# A minibinder against a DUF2794 domain

A tyrosine on a loop marks one side of the binding site on this DUF2794 domain-containing protein from Alphaproteobacteria. Beside it lie a helix bearing a lysine and a strand that mixes acidic and hydrophobic side chains. Every structure and binding effect described here is computed, and none of the binders has been made or assayed.

Target sequence: MSLLSSSIKSNNHKLYFSKIELSKILRLYSNGVSKGKWKDYALDFNKNYAIFYIYKHTLSTPDFVLLKSFEKKQKKFIYNLILNNKKNIKFENLDLLILSLKDKKIKLIN

Starting binder, 77 residues: DEEEKLQAEGRKLSREKLDKLLLSDDPDLQIGISDELEKIGDNLVRFTITVSVYSPKKKEEKTTTITYDADISDVLN

This is the structural model for those sequences.
């Protein structure tokens, strides 16, 4: 579906997570909660992004942000992981992003 | 801060909506949820929860907006 065709529909076209994507992200989140890593999450969306925020503490700045967007040149979805306001890592699929957060071999240097 | 506490309660409500959508039988749903706290008066706040669901098979989008107004004047006593 082309983003340019959204002007034909009266509702502003928006970018969504799929049900499967949300289930995977929430499973990751729940595992982090059980290990004491995270306490809260939030969702947002607009025409350009679907966004998942994860917090170490309620009502703080996010520990990380998961961003889904559509790359028009390649006509595919991409996923960005934004950590501690300093590092933005691009992934071509959600499974790789989730693996990077679960796996010890991707060490984040502040 | 009372506004931050009310924001956390609004997020709890939006999570309840998400949980119900994840339990639905439709495997192809695309889901957008957002929430917003707005101060609309001296002691009046408004929660707005936006839920958008898109079905790729049906090419249908449905957006529901749920608004709660709360008076926080009694909390200051």
């Amino acid at each position: 579906m082309s983003l340019l065709s959204s002007s034909i529909k009266s509702n502003n076209h928006k970018l969504y997570f799929s049900k499967i994507e949300l289930s995977k992200i929430l499973r990751l989140y729940s595992n982090g909660v059980s290990k004491g890593k995270w306490k809260d999450y939030a969702l947002d969306f607009n025409k350009n992004y679907a966004i998942f925020y994860i917090y170490k503490h309620t009502l703080s700045t996010p520990d990380f942000v998961l961003l889904k967007s559509f790359e028009k040149k390649q006509k595919k979805f991409i996923y960005n992981l934004i950590l501690n306001n300093k590092k933005n890592i691009k992934f071509e699929n959600l499974d790789l992003l989730i693996l990077s957060l679960k796996d010890k071999k991707i060490k984040l240097i502040n | 801060d009372e506004e931050e506490k009310l924001q956390a309660e609004g997020r709890k409500l939006s999570r309840e909506k998400l949980d119900k959508l994840l339990l639905s039988d439709d495997p192809d749903l695309q889901i957008g949820i957002s929430d917003e706290l707005e101060k609309i008066g001296d002691n009046l706040v408004r929660f707005t929860i936006t839920v958008s669901v898109y079905s790729p098979k049906k090419k249908e989008e449905k957006t529901t907006t749920i608004t709660y107004d709360a008076d926080i004047s009694d909390v200051l006593n």

The binder lays its first helix against target D40, Y41 and L59, while the following loop meets target K19. Its strands reach target Y16, F17 and L43 through F45. Replacements are always in the binder, and each variant is built on the running best and compared with it, beginning with the starting design.

## The first helix and its neighboring loop

L23V+D26H changes a helix leucine with no steady target contact and a loop aspartate that makes a backbone hydrogen bond with target K19. The variant scores far below the start and has no reliable pose. Losing an acid near that lysine may matter, as may valine's weaker preference for helices.

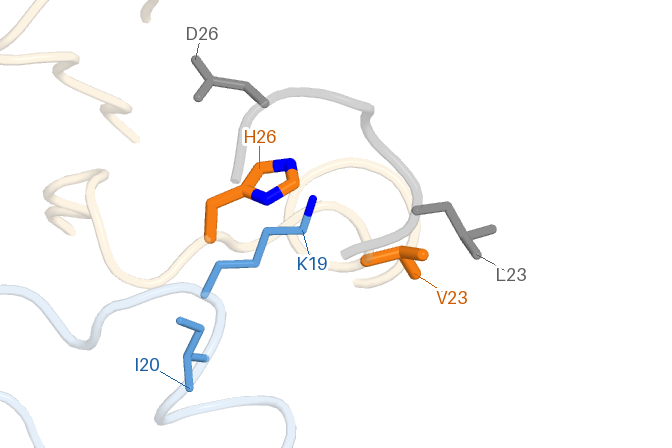
L23V+D26H near target K19 and I20, with old side chains gray, new ones orange and target residues blue. Only one of the repeated predictions is pictured each time, with dashes for its possible hydrogen bonds; the text follows the consensus of the predictions, so the two can differ.

R15K replaces an arginine that forms a salt bridge with target D40 and rests against Y41. It is a much poorer predicted binder, with no dependable placement. Lysine keeps the charge, so charge alone cannot explain the drop.

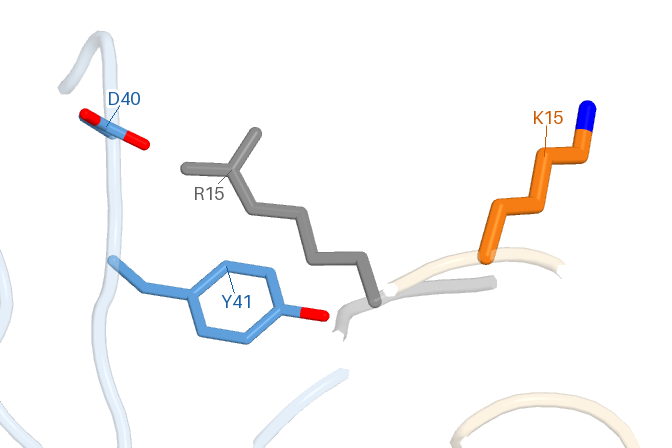
R15K beside target D40 and Y41.

R15K+V53T repeats that replacement and changes a second-strand valine that makes no lasting target contact. The pair scores above the start and becomes the running best. Binder K15 keeps both of arginine's contacts, and T53 just grazes target Y16. V53T makes the difference when lysine is present, though so faint a contact hardly explains why. Threonine may suit this strand by keeping valine's branched shape while adding polarity.

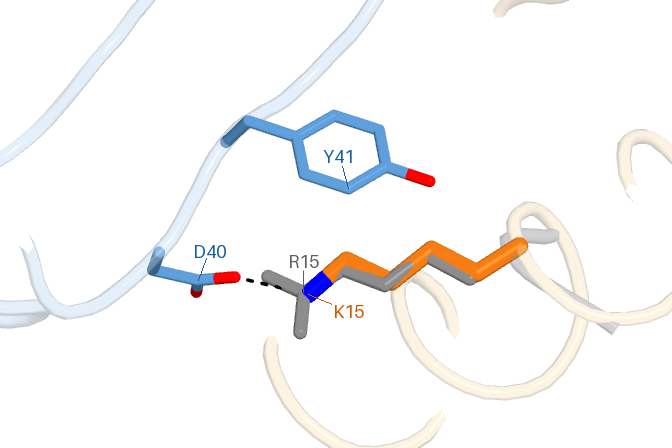
R15K with target D40 and Y41.

## The strands and the loop leading into them

I33S+E61N alters two strands. Binder I33 lies against target L43 and pairs backbones with D44, while binder E61 touches target H13 and hydrogen-bonds to Y16. The score falls far below the running best, and the pose is uncertain. Serine probably gives up hydrophobic packing and asparagine some reach, but their effects cannot be separated.

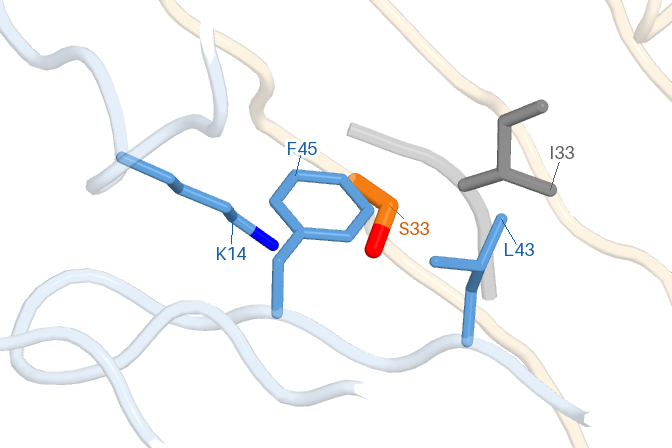
I33S with target K14, L43 and F45.

L22Y+S24Q replaces a leucine lying against target K19 and a serine with a backbone hydrogen bond to it. This is a far poorer predicted binder. The pose shifts, neither new residue holds a steady contact, and binder R11 loses its hydrogen bond to target Y55. The larger side chains may not fit around the lysine.

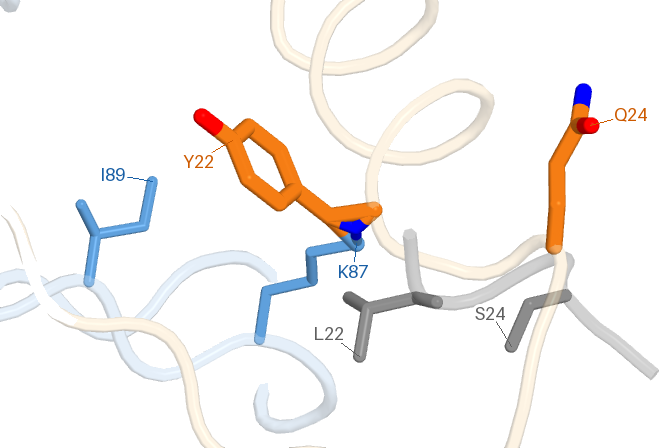
L22Y+S24Q with target K87 and I89.

S24A changes that serine alone, at its backbone link to target K19. It scores well below the running best and yields no trustworthy pose. Alanine could keep a backbone bond, so the serine hydroxyl may help shape the loop.

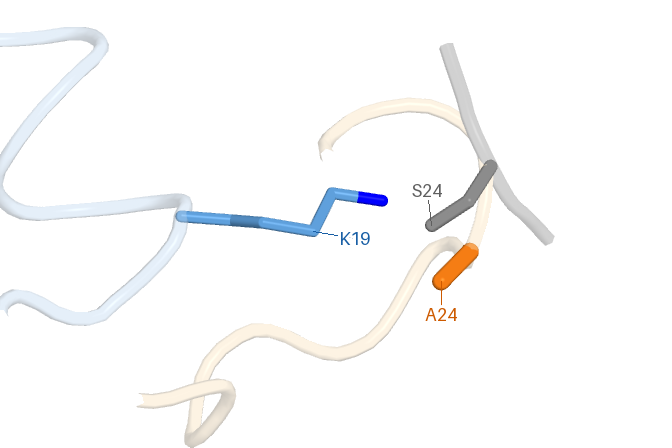
S24A near target K19.

V51A shortens a second-strand valine that has no steady contact with the target. Predicted binding is much poorer, with no settled placement. Interface contacts do not account for this; the valine may support the binder's own fold.

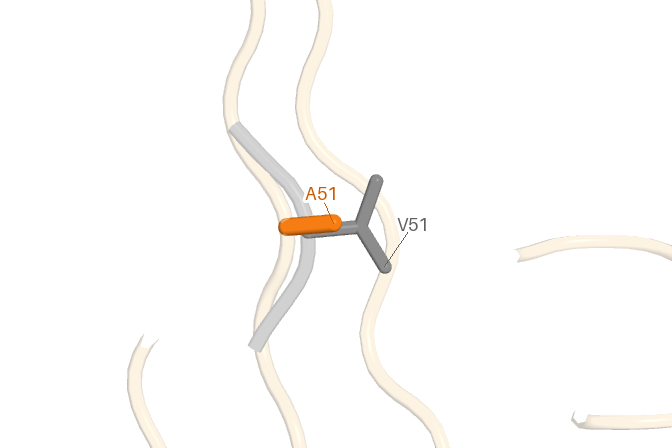
V51A, with no target residue close enough to draw.

## Charged positions on the first helix

K15A removes the lysine that pairs with target D40 and leans on Y41. The variant scores far below the running best and cannot be placed with confidence. Alanine lacks both charge and reach, a plausible cause, although lysine itself also fares badly without V53T.

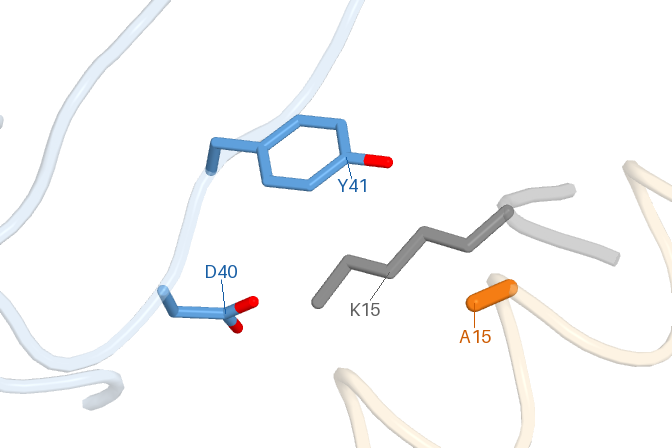
K15A beside target D40 and Y41.

E4Q neutralizes a glutamate that rests on target L59. It scores about level with the running best and is not carried forward. Glutamine keeps that contact, although binder R11 loses its hydrogen bond and packing with target Y55. The leucine probably meets the side chain's carbon atoms and has little use for its charge.

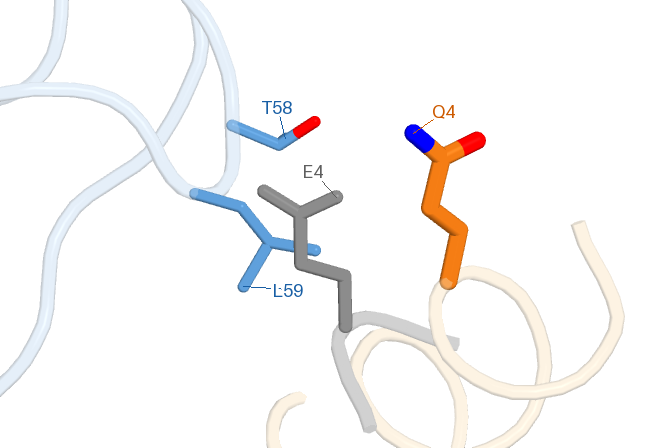
E4Q with target T58 and L59.

## The sheet and the helix alongside it

T53S+K59R changes the threonine that brushes target Y16 and a third-strand lysine with no regular target contact. Despite the similar chemistry, the pair is a much poorer predicted binder with an unresolved pose. Losing threonine's branching could weaken the strand, but the contacts offer little explanation.

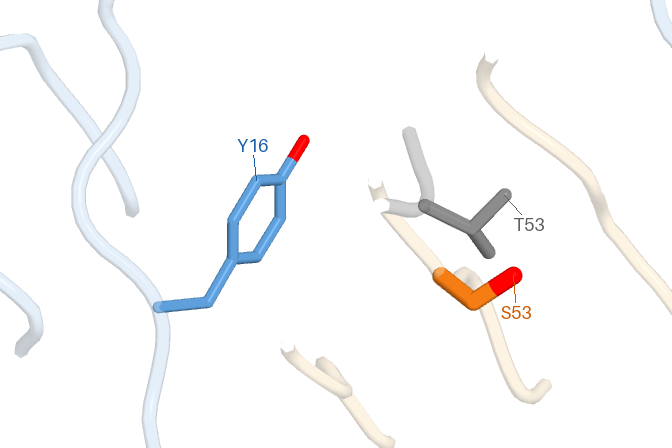
T53S near target Y16.

R11Y+I31T replaces two well-connected residues. Binder R11 forms a salt bridge with target D40, lies against A42 and Y55, and hydrogen-bonds to Y55. Binder I31 pairs backbones with target F17 and touches target L22. The variant lands far below the running best, without a credible pose. Either the lost charge or the reduced hydrophobic surface could be responsible.

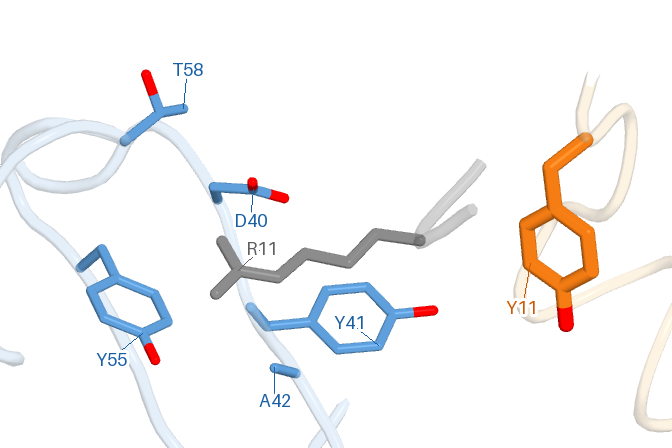
R11Y with target D40, A42 and Y55.

S34Y+E61G replaces the serine against target D44 and F45 and the glutamate bonded to target Y16. It scores much lower, and no clear binding arrangement emerges. Tyrosine may crowd the strand edge, while glycine removes the hydrogen-bonding side chain and could loosen the sheet.

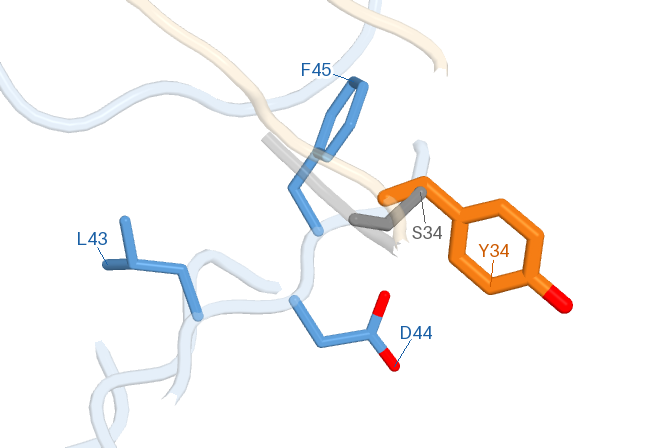
S34Y with target L43, D44 and F45.

Q30D changes a first-strand glutamine that lies against target Y16. The result is a far poorer predicted binder whose position is uncertain. Aspartate is shorter, charged and less suited to strands, so it likely covers the ring poorly and may disturb the adjacent backbone pairing.

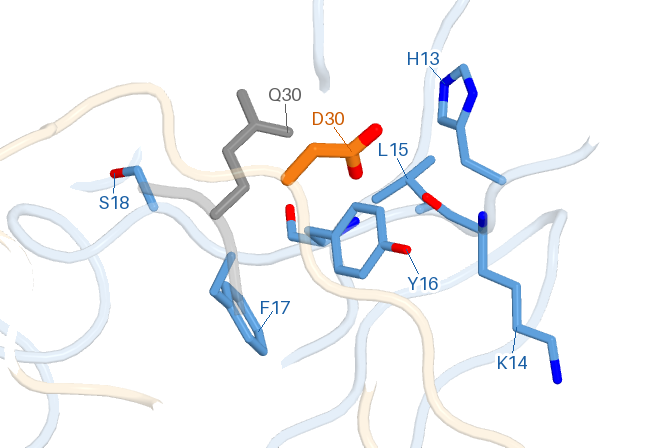
Q30D with target Y16, F17 and S18.

R11V+S52D replaces the arginine paired with target D40 and a serine nestled against target Y16 and F45. The pair scores far below the running best, with no reliable pose. Valine cannot form the salt bridge, and aspartate would put a charge against aromatic rings; either could be costly.

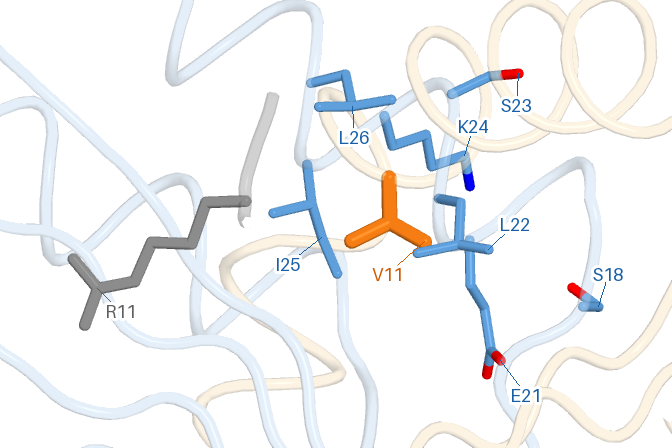
R11V with target residues including E21, L22 and L26.

S34G+E61K revisits the serine against target D44 and F45 and the glutamate at target H13 and Y16. Predicted binding is much poorer and the placement doubtful. Glycine may make the strand too flexible, and lysine reverses the charge near target K14.

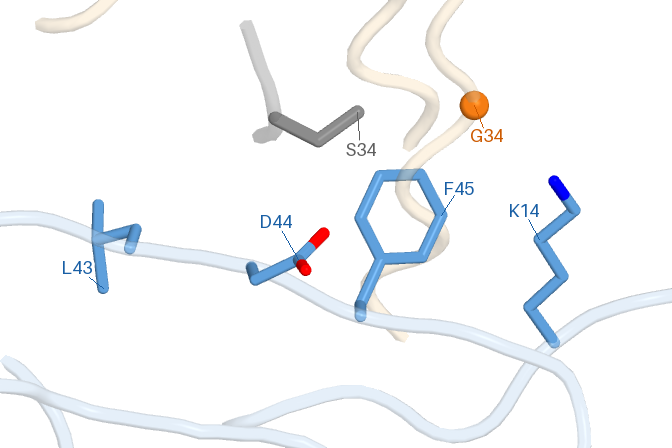
S34G with target K14, D44 and F45.

L29A+E61N changes a loop leucine that both touches target K19 and pairs backbones with it, along with the glutamate bonded to target Y16. It scores well below the running best, and the complex is poorly defined. Alanine offers the lysine less surface, which may contribute. Every variant replacing binder E61 fares badly, but each carries a second replacement, so its role remains unproven.

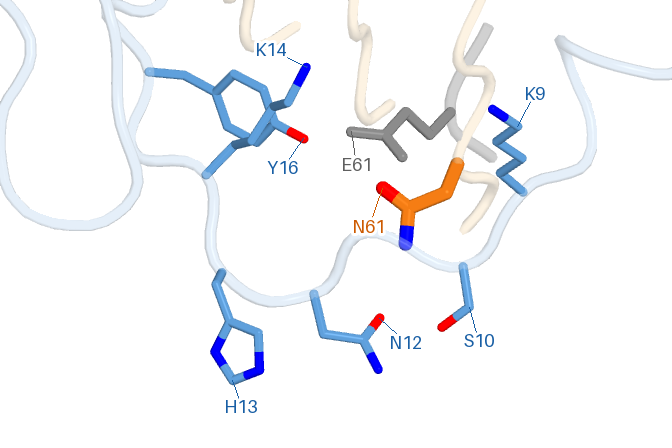
E61N with target H13, K14 and Y16.

## The middle of the first helix and the third strand

S14Q lengthens a helix serine that has no steady target contact. It is a better predicted binder and becomes the running best. Glutamine settles against target A42 and L43 and hydrogen-bonds to the L43 backbone, apparently spanning a gap that serine cannot. Binder K5 now touches target L59, binder L18 touches target L43, and binder R11 bonds to the backbone of target T58. Binder L22 loses its contact with target K19.

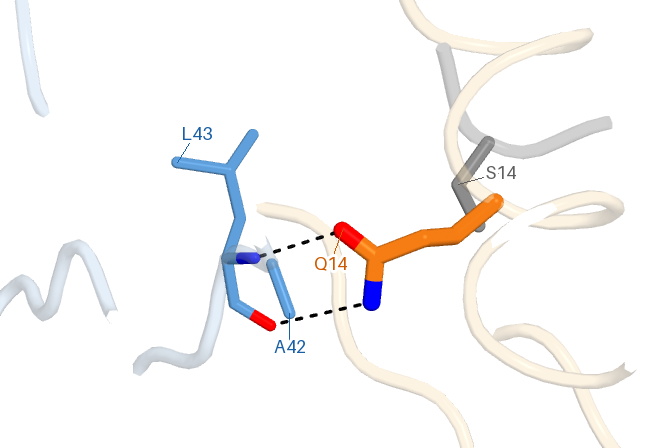
S14Q with target A42 and L43.

T65I replaces a third-strand threonine with no persistent target contact. The score is essentially unchanged, and the running best keeps threonine. Isoleucine also stays clear of the target, which probably explains the tolerance, though binder S52 loses a hydrogen bond to target Y16.

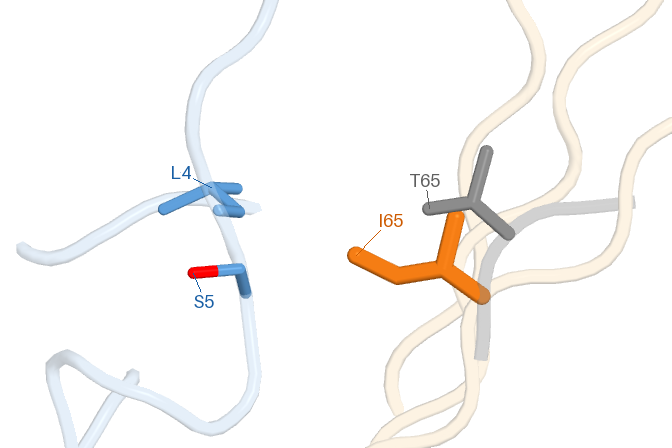
T65I with target L4 and S5.

R11D replaces the arginine that pairs with target D40, lies against A42 and Y55, and bonds to the T58 backbone. It scores far below the running best and has no convincing pose. A short acid would lose these contacts and likely repel D40. This single replacement supports a role for arginine that the tyrosine and valine pairs could only suggest.

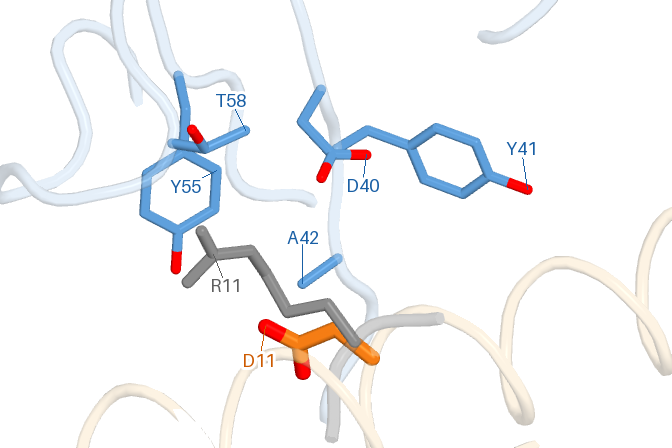
R11D with target D40, A42, Y55 and T58.

## The overall best design

The best design carries S14Q+R15K+V53T. It scores far above the start, and its interface is predicted with confidence.

Final binder: DEEEKLQAEGRKLQKEKLDKLLLSDDPDLQIGISDELEKIGDNLVRFTITVSTYSPKKKEEKTTTITYDADISDVLN

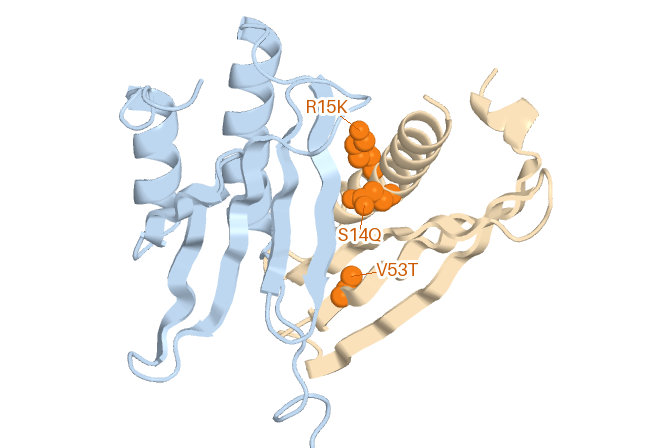
The final complex, with the target pale blue, the binder pale orange and the changed side chains as orange spheres.

## What this target wants

The predictions favor long, positive side chains facing target D40: arginine at binder position 11, and lysine at 15 when threonine is at 53. Between them, they favor glutamine at 14, long enough to bond to the target L43 backbone. Binder L18, I31 and I33 supply hydrophobic contact with target Y41, L22 and L43, and the two isoleucines also pair backbones with the target.

Around target Y16 and F45, the favored design keeps binder Q30, Y54 and E61, with small serines at 34 and 52. At target K19, it keeps the loop's S24, D26 and L29. Single replacements support S24 and Q30; the evidence for the others comes from contacts or paired changes.

The predictions argue against aspartate at binder positions 11 and 30, and against alanine at 15, 24 and 51, even though V51 lies away from the interface. Glutamine at 4 and isoleucine at 65 are tolerated, with no predicted gain.